The starting design is a 117-residue nanobody that sits with all three of its binding loops (CDR1, CDR2 and CDR3) against a mostly helical surface. Its target is a DNA-binding response regulator from Streptomycetaceae, or possibly one domain of that protein. All structures and outcomes here are computed predictions, so experiments might show something different.

Target sequence: MQSATLHRVPHEGAAAPPAPQPAVGLLAPEEQRLLLLLADGLPLDAIARRLCTSSRTLRRRIRVLCDRIGVRTPLQAAVWAARRGLI

Starting nanobody: QVQLVESGGGLVQPGGSLRLSCAASRSISTFSVVGWYRQAPGKERESVASHIKRLGTYYADSVKGRFTISRDNAKNTVYLQMNSLKPEDTAVYYCTTYDRREDEWSWGQGTQVTVSS

A model of the two together, with the target as the first chain:
Amino acid sequence: MQSATLHRVPHEGAAAPPAPQPAVGLLAPEEQRLLLLLADGLPLDAIARRLCTSSRTLRRRIRVLCDRIGVRTPLQAAVWAARRGLI
Amino acid sequence: QVQLVESGGGLVQPGGSLRLSCAASRSISTFSVVGWYRQAPGKERESVASHIKRLGTYYADSVKGRFTISRDNAKNTVYLQMNSLKPEDTAVYYCTTYDRREDEWSWGQGTQVTVSS
Repeated sequence: MQSATLHRVPHEGAAAPPAPQPAVGLLAPEEQRLLLLLADGLPLDAIARRLCTSSRTLRRRIRVLCDRIGVRTPLQAAVWAARRGLI
Repeated sequence: QVQLVESGGGLVQPGGSLRLSCAASRSISTFSVVGWYRQAPGKERESVASHIKRLGTYYADSVKGRFTISRDNAKNTVYLQMNSLKPEDTAVYYCTTYDRREDEWSWGQGTQVTVSS
């Protein structure tokens, strides 16, 4: 069900199925940056200001990211990424 | 930008141990991430060990139980203790940090580890 590419780091954005799976497991640079700020404990409004976006837009991006990787909370997304060496 | 200098690499027999050191140009207590990655010739870079503030410590499956990341804040130094080394661990090892204030990753120049009979 869930595939993890634990051998990749977020520096090229490539995938490997058979099985270089998953490009799906890779983060865009902005997603990595977002998760690093969340892991550091910054509140969402502070993150939004640093990224020059609205809190509403930031929450939507977090929800899209969480849905894509199959987790329910921003903290879970950060842990998901940490376990895979993506942050 | 912080400067990182790795040391402690070398040639070692299978089953041996090495401790890598990474000296930072400023306080490491302020970094959101400190960690180690490695790259073997012709292979992609891979994360080996990391400590992520508020989330804890993570290891690649290939090194779990054999490698330990640690730090000495007084010396601004991050360590990687590598035990039970295998030929597959042969690579250049890089210390990494993420600095929230600069929103930027930093890497050192790397230190070569060669595990060979």

Residues are numbered sequentially along each chain, without an antibody numbering scheme. In CDR1, Ser32 hydrogen-bonds to target Asp40. In CDR2, Ile52, Leu55 and Tyr58 cover a largely nonpolar patch formed by target Ala39, Ala78, Ala82, Arg83 and Ile87, while binder Arg54 rests on target Asp40 and Gly41. In CDR3, Tyr98 and Trp105 lie against target Leu36, and binder Arg100 and Asp103 form salt bridges with target Asp40 and Arg33, respectively.

Each round edits the current lead, the best design so far, and is judged against it.

## Round 1: Positions 50 and 52

What happens when binder serine 50 goes to arginine and isoleucine 52 to glutamate?

Result: Predicted binding is far weaker, and both edits are dropped. In the lead, Ser50 only grazes target Ile87, while Ile52 nestles against target Ala82 and Ile87. The variant cannot be placed reliably. Two charged side chains probably suit this nonpolar patch poorly, though their effects cannot be separated.

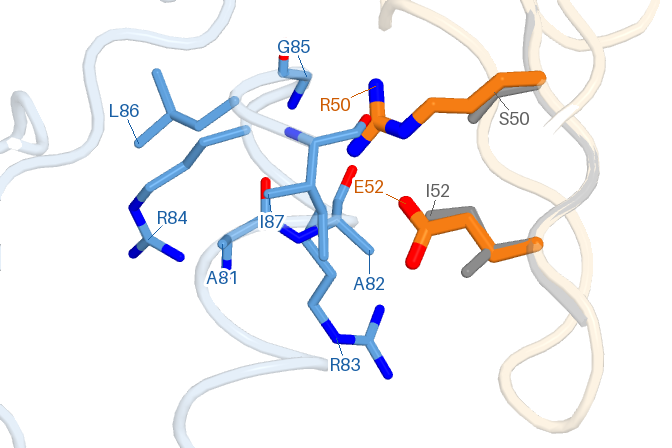
Serine 50 to arginine and isoleucine 52 to glutamate near target Ala82 and Ile87, with old side chains gray, new ones orange and target residues blue. Only one of the repeated predictions is pictured each time, with dashes for its possible hydrogen bonds; the text counts only contacts that most of the models share.

## Round 2: Positions 55 and 103

How does the nanobody fare with leucine 55 to phenylalanine and aspartate 103 to tyrosine?

Result: It is far less likely to bind, by the model, so the lead stands. Leu55 fits against target Ala39 and Ala78, and Asp103 pairs with target Arg33. No dependable pose emerges after the edits. The phenylalanine ring may crowd the alanines, and tyrosine lacks the charge for a salt bridge; either could be responsible.

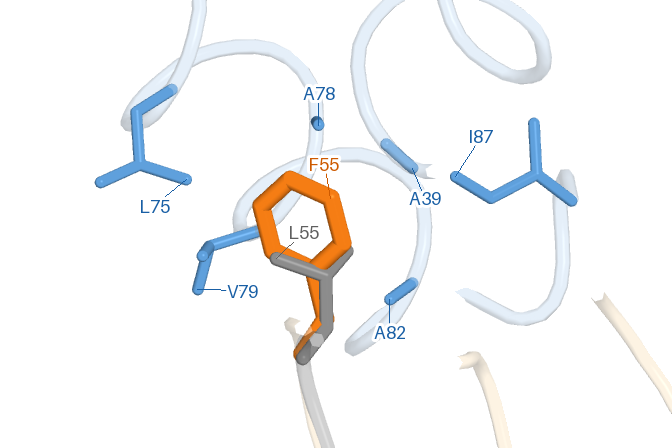
Leucine 55 to phenylalanine near target Ala39, Leu75 and Ala78, overlaid on the lead's pose.

## Round 3: Position 52

What does isoleucine 52 to leucine do on its own?

Result: The modelled interface deteriorates sharply, and isoleucine stays. The fit of Ile52 against target Ala82 and Ile87 gives way to an uncertain placement of the whole nanobody. These side chains match in size and differ in where they branch, which suggests that shape matters here as well as hydrophobicity.

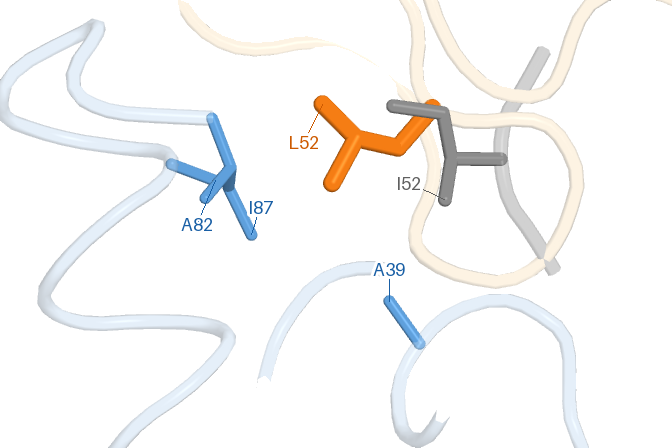
Isoleucine 52 to leucine beside target Ala39, Ala82 and Ile87.

## Round 4: Position 58

Does tyrosine 58 to phenylalanine, in CDR2, alter the prediction?

Result: Predicted binding is about the same, and the edit is not adopted. Both rings lie against target Ala82 and Arg83. Phenylalanine lacks only the hydroxyl group, so that group appears to contribute little.

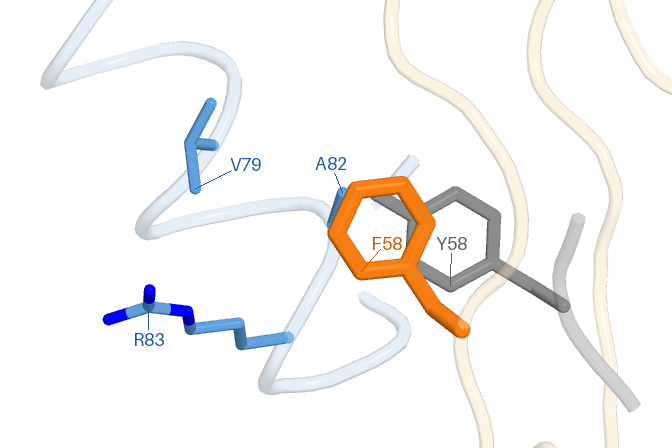
Tyrosine 58 to phenylalanine beside target Val79, Ala82 and Arg83.

## Round 5: Position 58

What about tyrosine 58 to arginine?

Result: Predicted binding becomes much weaker, and the lead keeps its tyrosine. The ring that covers target Ala82 and Arg83 is gone, and the model finds no convincing arrangement. A flexible, positive side chain plausibly packs less well and may be repelled by target Arg83.

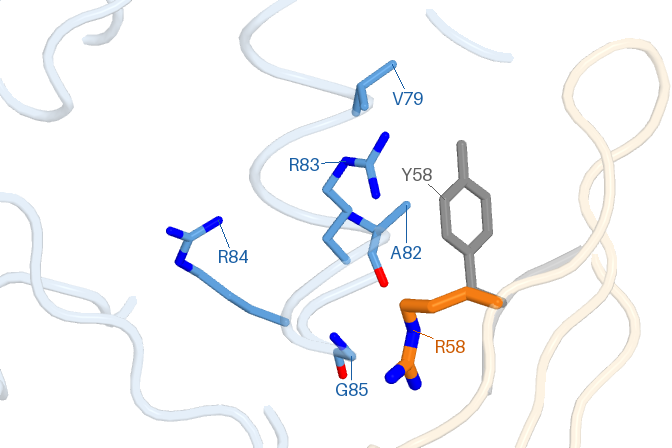
Tyrosine 58 to arginine near target Ala82, Arg83 and Arg84, overlaid on the lead's pose.

## Round 6: Position 100

In CDR3, what follows from arginine 100 to tyrosine?

Result: The design is about as likely to bind, by the model, and the lead is unchanged. Arg100 touches target Leu37 and Leu42, forms a salt bridge with Asp40 and makes a backbone hydrogen bond with Arg50, whose positive charge lies close to its own. Tyr100 rests against all four target residues without those polar bonds.

Elsewhere, binder Lys53 gains a salt bridge to target Asp40, and binder Tyr37 and Thr96 reach target Pro20. These gains, with less charge repulsion, may offset the losses.

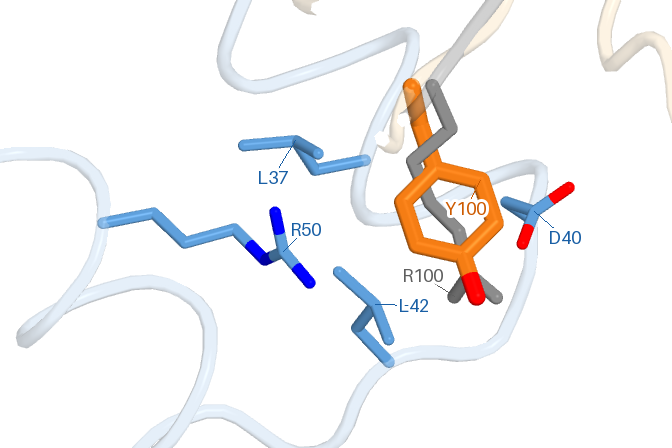
Arginine 100 to tyrosine among target Leu37, Asp40, Leu42 and Arg50, shown in the variant's pose.

## Round 7: Positions 54 and 100

How do arginine 54 to tyrosine and arginine 100 to glycine work together?

Result: The modelled interface deteriorates, and neither edit is kept. The pose shifts, but Tyr54 still meets target Asp40 and Gly41, as Arg54 does. Gly100 retains only the backbone hydrogen bond with target Arg50, giving up the salt bridge and the packing against target Leu37, Asp40 and Leu42. That loss is the likelier cause, although neither edit is tested alone.

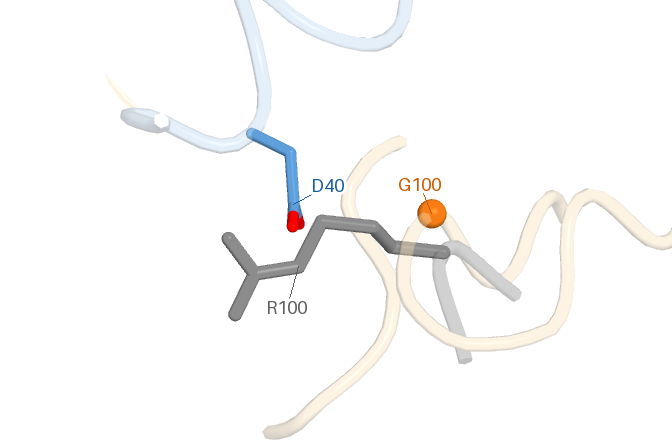
Arginine 100 to glycine near target Asp40, shown in the variant's pose.

## Round 8: Position 98

What is the effect of tyrosine 98 to glutamine?

Result: By the model, the nanobody is much less likely to bind, and the edit is discarded. Tyr98 leans on target Leu36, whereas the variant has no trustworthy pose. A smaller, polar amide is probably a poor substitute for an aromatic face against leucine.

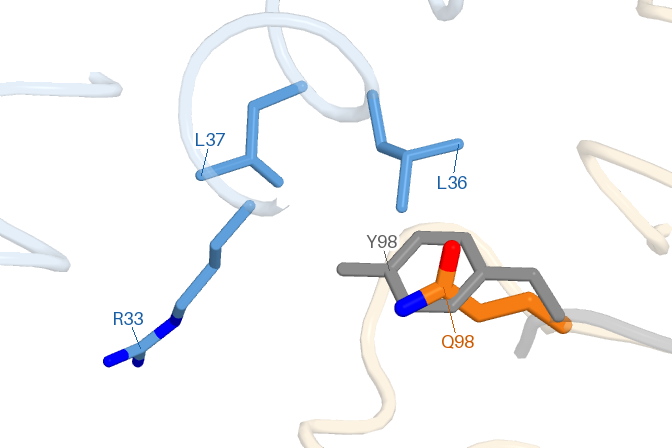
Tyrosine 98 to glutamine near target Arg33, Leu36 and Leu37, overlaid on the lead's pose.

## Round 9: Position 98

And tyrosine 98 to arginine?

Result: Predicted binding is again far weaker, leaving the starting design as the current lead. Without the ring against target Leu36, the model cannot settle on a placement. Repulsion from target Arg33 could contribute, but neutral glutamine also fares badly, so lost nonpolar surface is the simpler inference.

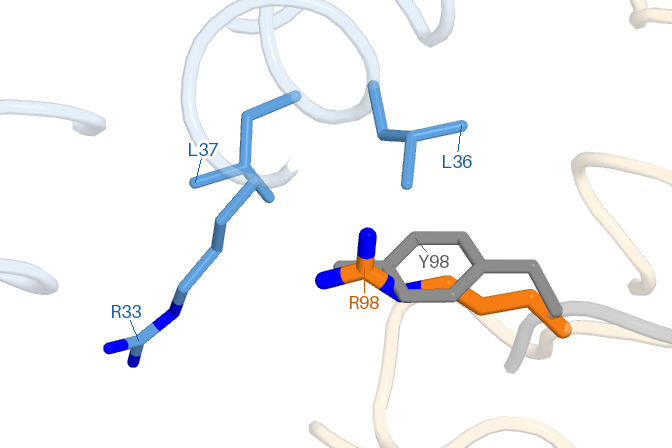
Tyrosine 98 to arginine near target Arg33, Leu36 and Leu37, overlaid on the lead's pose.

## Round 10: Position 32

In CDR1, what comes of serine 32 to valine?

Result: Predicted binding is stronger, and this variant becomes the current lead. Ser32 hydrogen-bonds to target Asp40. Valine gives up that bond but stays against the aspartate and also reaches target Leu36. The pose shifts, and binder Lys53 gains a salt bridge to target Asp40. Added nonpolar contact and the new charge pair seem to outweigh the lost bond.

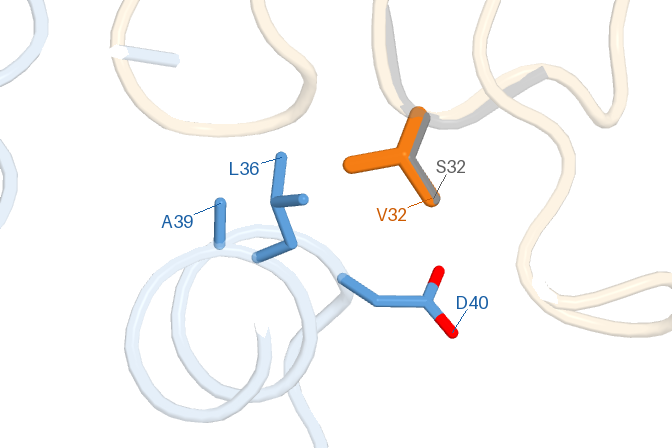
Serine 32 to valine beside target Leu36, Ala39 and Asp40, shown in the variant's pose.

## Round 11: Positions 58 and 100

How does this lead respond to tyrosine 58 to serine plus arginine 100 to glutamine?

Result: It becomes less likely to bind, by the model, so both edits are set aside. Ser58 scarcely reaches target Ala82 and Arg83, which the tyrosine covers. Gln100 trades the salt bridge with target Asp40 for a hydrogen bond and adds a backbone bond with target Arg50, but loses target Leu37 and Leu42. Binder Trp105 also moves from target Leu36 to Pro20. Reduced packing at either edited site could explain the decline.

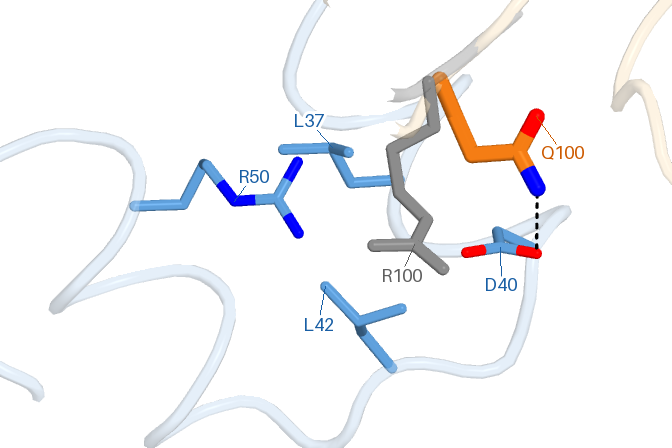
Arginine 100 to glutamine among target Leu37, Asp40, Leu42 and Arg50.

## Round 12: Position 58

With binder Val32 in place, what does tyrosine 58 to phenylalanine do?

Result: The modelled interface holds roughly level, and Tyr58 remains. Either ring contacts target Ala82 and Arg83. Binder Tyr37 gains a hydrogen bond to the backbone of target Pro18, and binder Trp107 touches target Ala16 and bonds to its backbone, yet these additions bring no evident benefit.

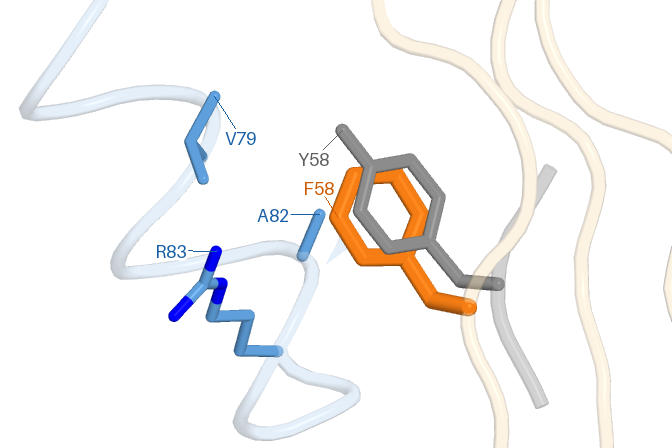
Tyrosine 58 to phenylalanine with target Val79, Ala82 and Arg83.

## Round 13: Positions 53 and 55

What if CDR2 takes lysine 53 to phenylalanine and leucine 55 to valine?

Result: The modelled interface deteriorates severely, and the lead is retained. Lys53 forms a salt bridge with target Asp40, and Leu55 meets target Ala39 and Ala78; the variant's placement is unresolved. Phenylalanine cannot pair with aspartate, and the shorter valine may fall short of the alanines. Either or both could matter.

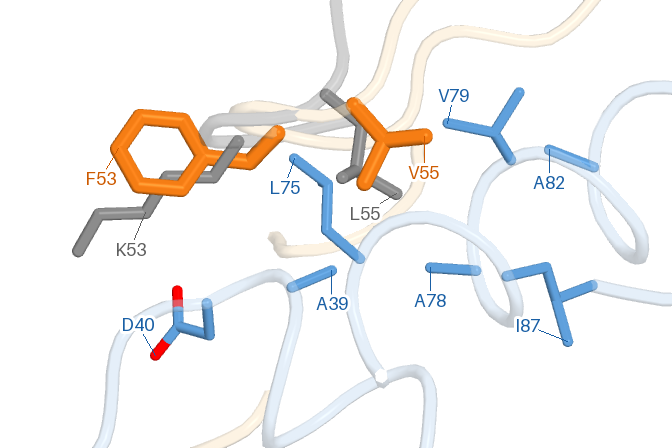
Lysine 53 to phenylalanine and leucine 55 to valine near target Ala39, Asp40 and Ala78.

## Round 14: Positions 100 and 103

Where do arginine 100 to lysine and aspartate 103 to glycine leave the design?

Result: It is far less likely to bind, by the model, and neither edit carries forward. The original residues form salt bridges with target Asp40 and Arg33, and the variant yields no reliable pose. Lysine keeps the charge but lacks arginine's broad, flat tip, while glycine removes a charge pair and may loosen the loop. Their shares of the loss are unknown.

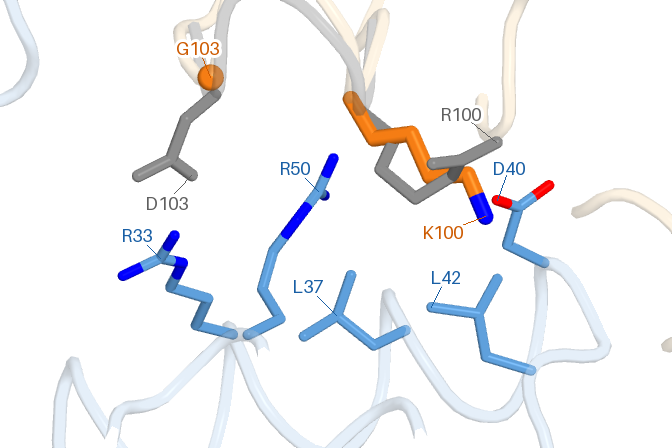
Arginine 100 to lysine and aspartate 103 to glycine near target Arg33, Asp40 and Arg50, overlaid on the lead's pose.

## Round 15: Position 105

How does tryptophan 105 to phenylalanine turn out?

Result: The modelled interface improves, and Phe105 joins Val32 in the current lead. Before the edit, Trp105 contacts target Gln32, Leu36 and Ile87. In a shifted pose, Phe105 keeps the latter two and touches target Met1 in place of Gln32. The smaller ring may let the loop seat better, though the contacts alone do not explain the gain.

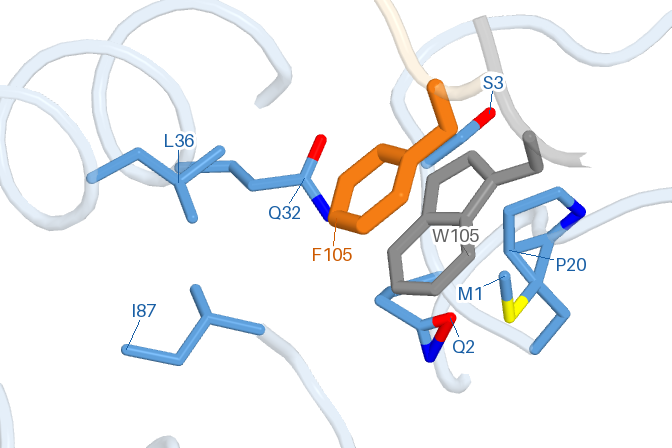
Tryptophan 105 to phenylalanine among target Met1, Gln32, Leu36 and Ile87.

## Round 16: Positions 103 and 105

What happens with aspartate 103 to serine and phenylalanine 105 to tryptophan?

Result: Predicted binding is far weaker, so Asp103 and Phe105 stay. Serine replaces the salt bridge to target Arg33 with a hydrogen bond. Trp105 keeps target Leu36 but exchanges target Met1 and Ile87 for Ala19 and Pro20. As the pose shifts, binder Trp107 meets target Pro17 and Pro18, and binder Arg100 loses its packing against target Leu37 and Arg50. Undoing the previous edit probably accounts for part of the drop, and the lost charge pair may add to it.

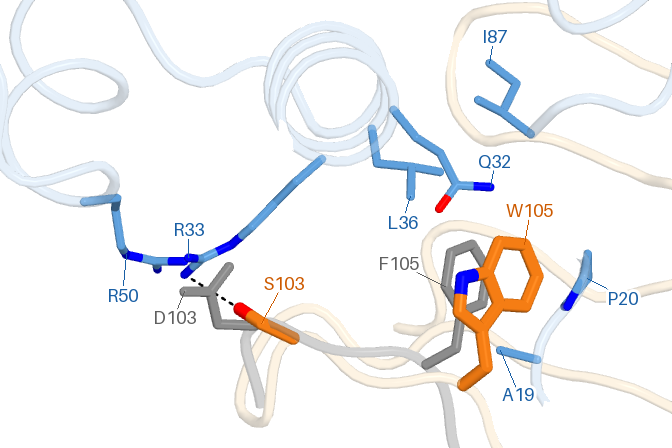
Aspartate 103 to serine and phenylalanine 105 to tryptophan near target Pro20, Arg33 and Leu36.

## Round 17: Positions 33 and 98

How does the binder fare with valine 33 to leucine and tyrosine 98 to tryptophan?

Result: It is more likely to bind, by the model, and both edits enter the lead. Binder Val33 only brushes target Leu36 and Ile87, whereas the longer Leu33 settles against both. Trp98 keeps the tyrosine's contact with target Leu36 and extends to Leu37, and the pose shifts. Fuller coverage of this nonpolar surface is a plausible reason, but neither edit can be credited alone.

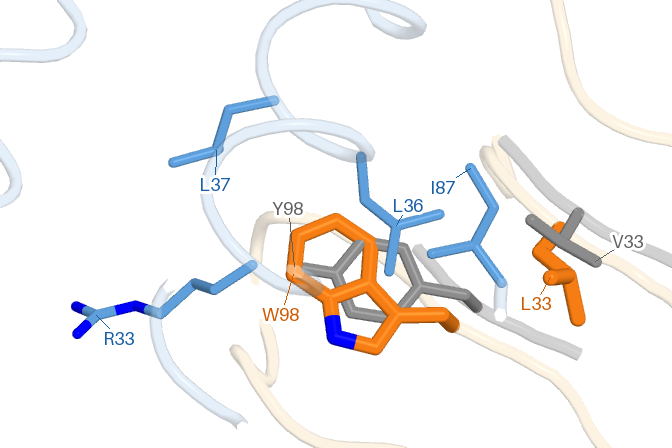
Valine 33 to leucine and tyrosine 98 to tryptophan beside target Leu36, Leu37 and Ile87.

## The best design

The best design overall carries serine 32 to valine, valine 33 to leucine, tyrosine 98 to tryptophan and tryptophan 105 to phenylalanine. Its predicted binding is far stronger than the starting design's, and its interface is modelled with confidence.

Final nanobody: QVQLVESGGGLVQPGGSLRLSCAASRSISTFVLVGWYRQAPGKERESVASHIKRLGTYYADSVKGRFTISRDNAKNTVYLQMNSLKPEDTAVYYCTTWDRREDEFSWGQGTQVTVSS

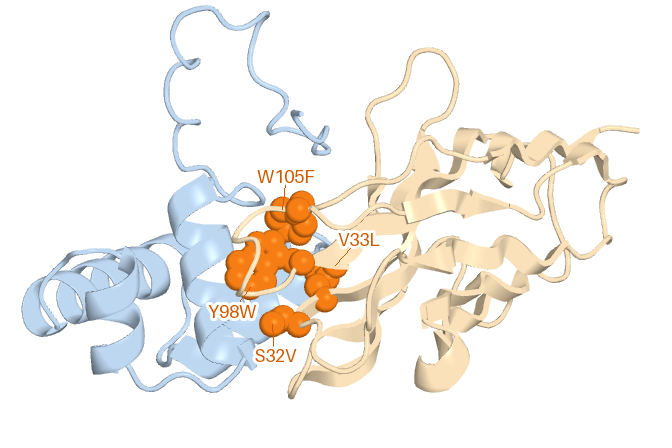
The whole final complex, with the target pale blue, the binder pale orange and side chains that differ from the start as orange spheres.

## What this target wants

The predictions favor close nonpolar coverage of target Leu36 and nearby Leu37 and Ile87. Binder Val32, Leu33, Trp98 and Phe105 all converge on that first leucine. Size needs tuning at each site: phenylalanine is preferred to tryptophan at binder position 105, while position 98 accommodates a large ring and fares badly with glutamine or arginine.

Around target Ala82, the model favors isoleucine at binder position 52 and an aromatic ring, tyrosine or phenylalanine, at 58. Binder Leu55 covers target Ala39 and Ala78 and seems worth keeping, although its replacements come only in paired edits.

The favored design also pairs binder Lys53 and Arg100 with target Asp40, and binder Asp103 with target Arg33. Tyrosine does about as well at position 100 in the starting design, so reaching target Leu37 and Leu42 may matter as much as charge there.

The predictions argue against putting charges into the nonpolar patches or assuming that leucine can stand in for binder Ile52. Less certainly, since the evidence comes from paired edits, they also disfavor shrinking binder positions 58 and 100 or removing the charges at 53 and 103.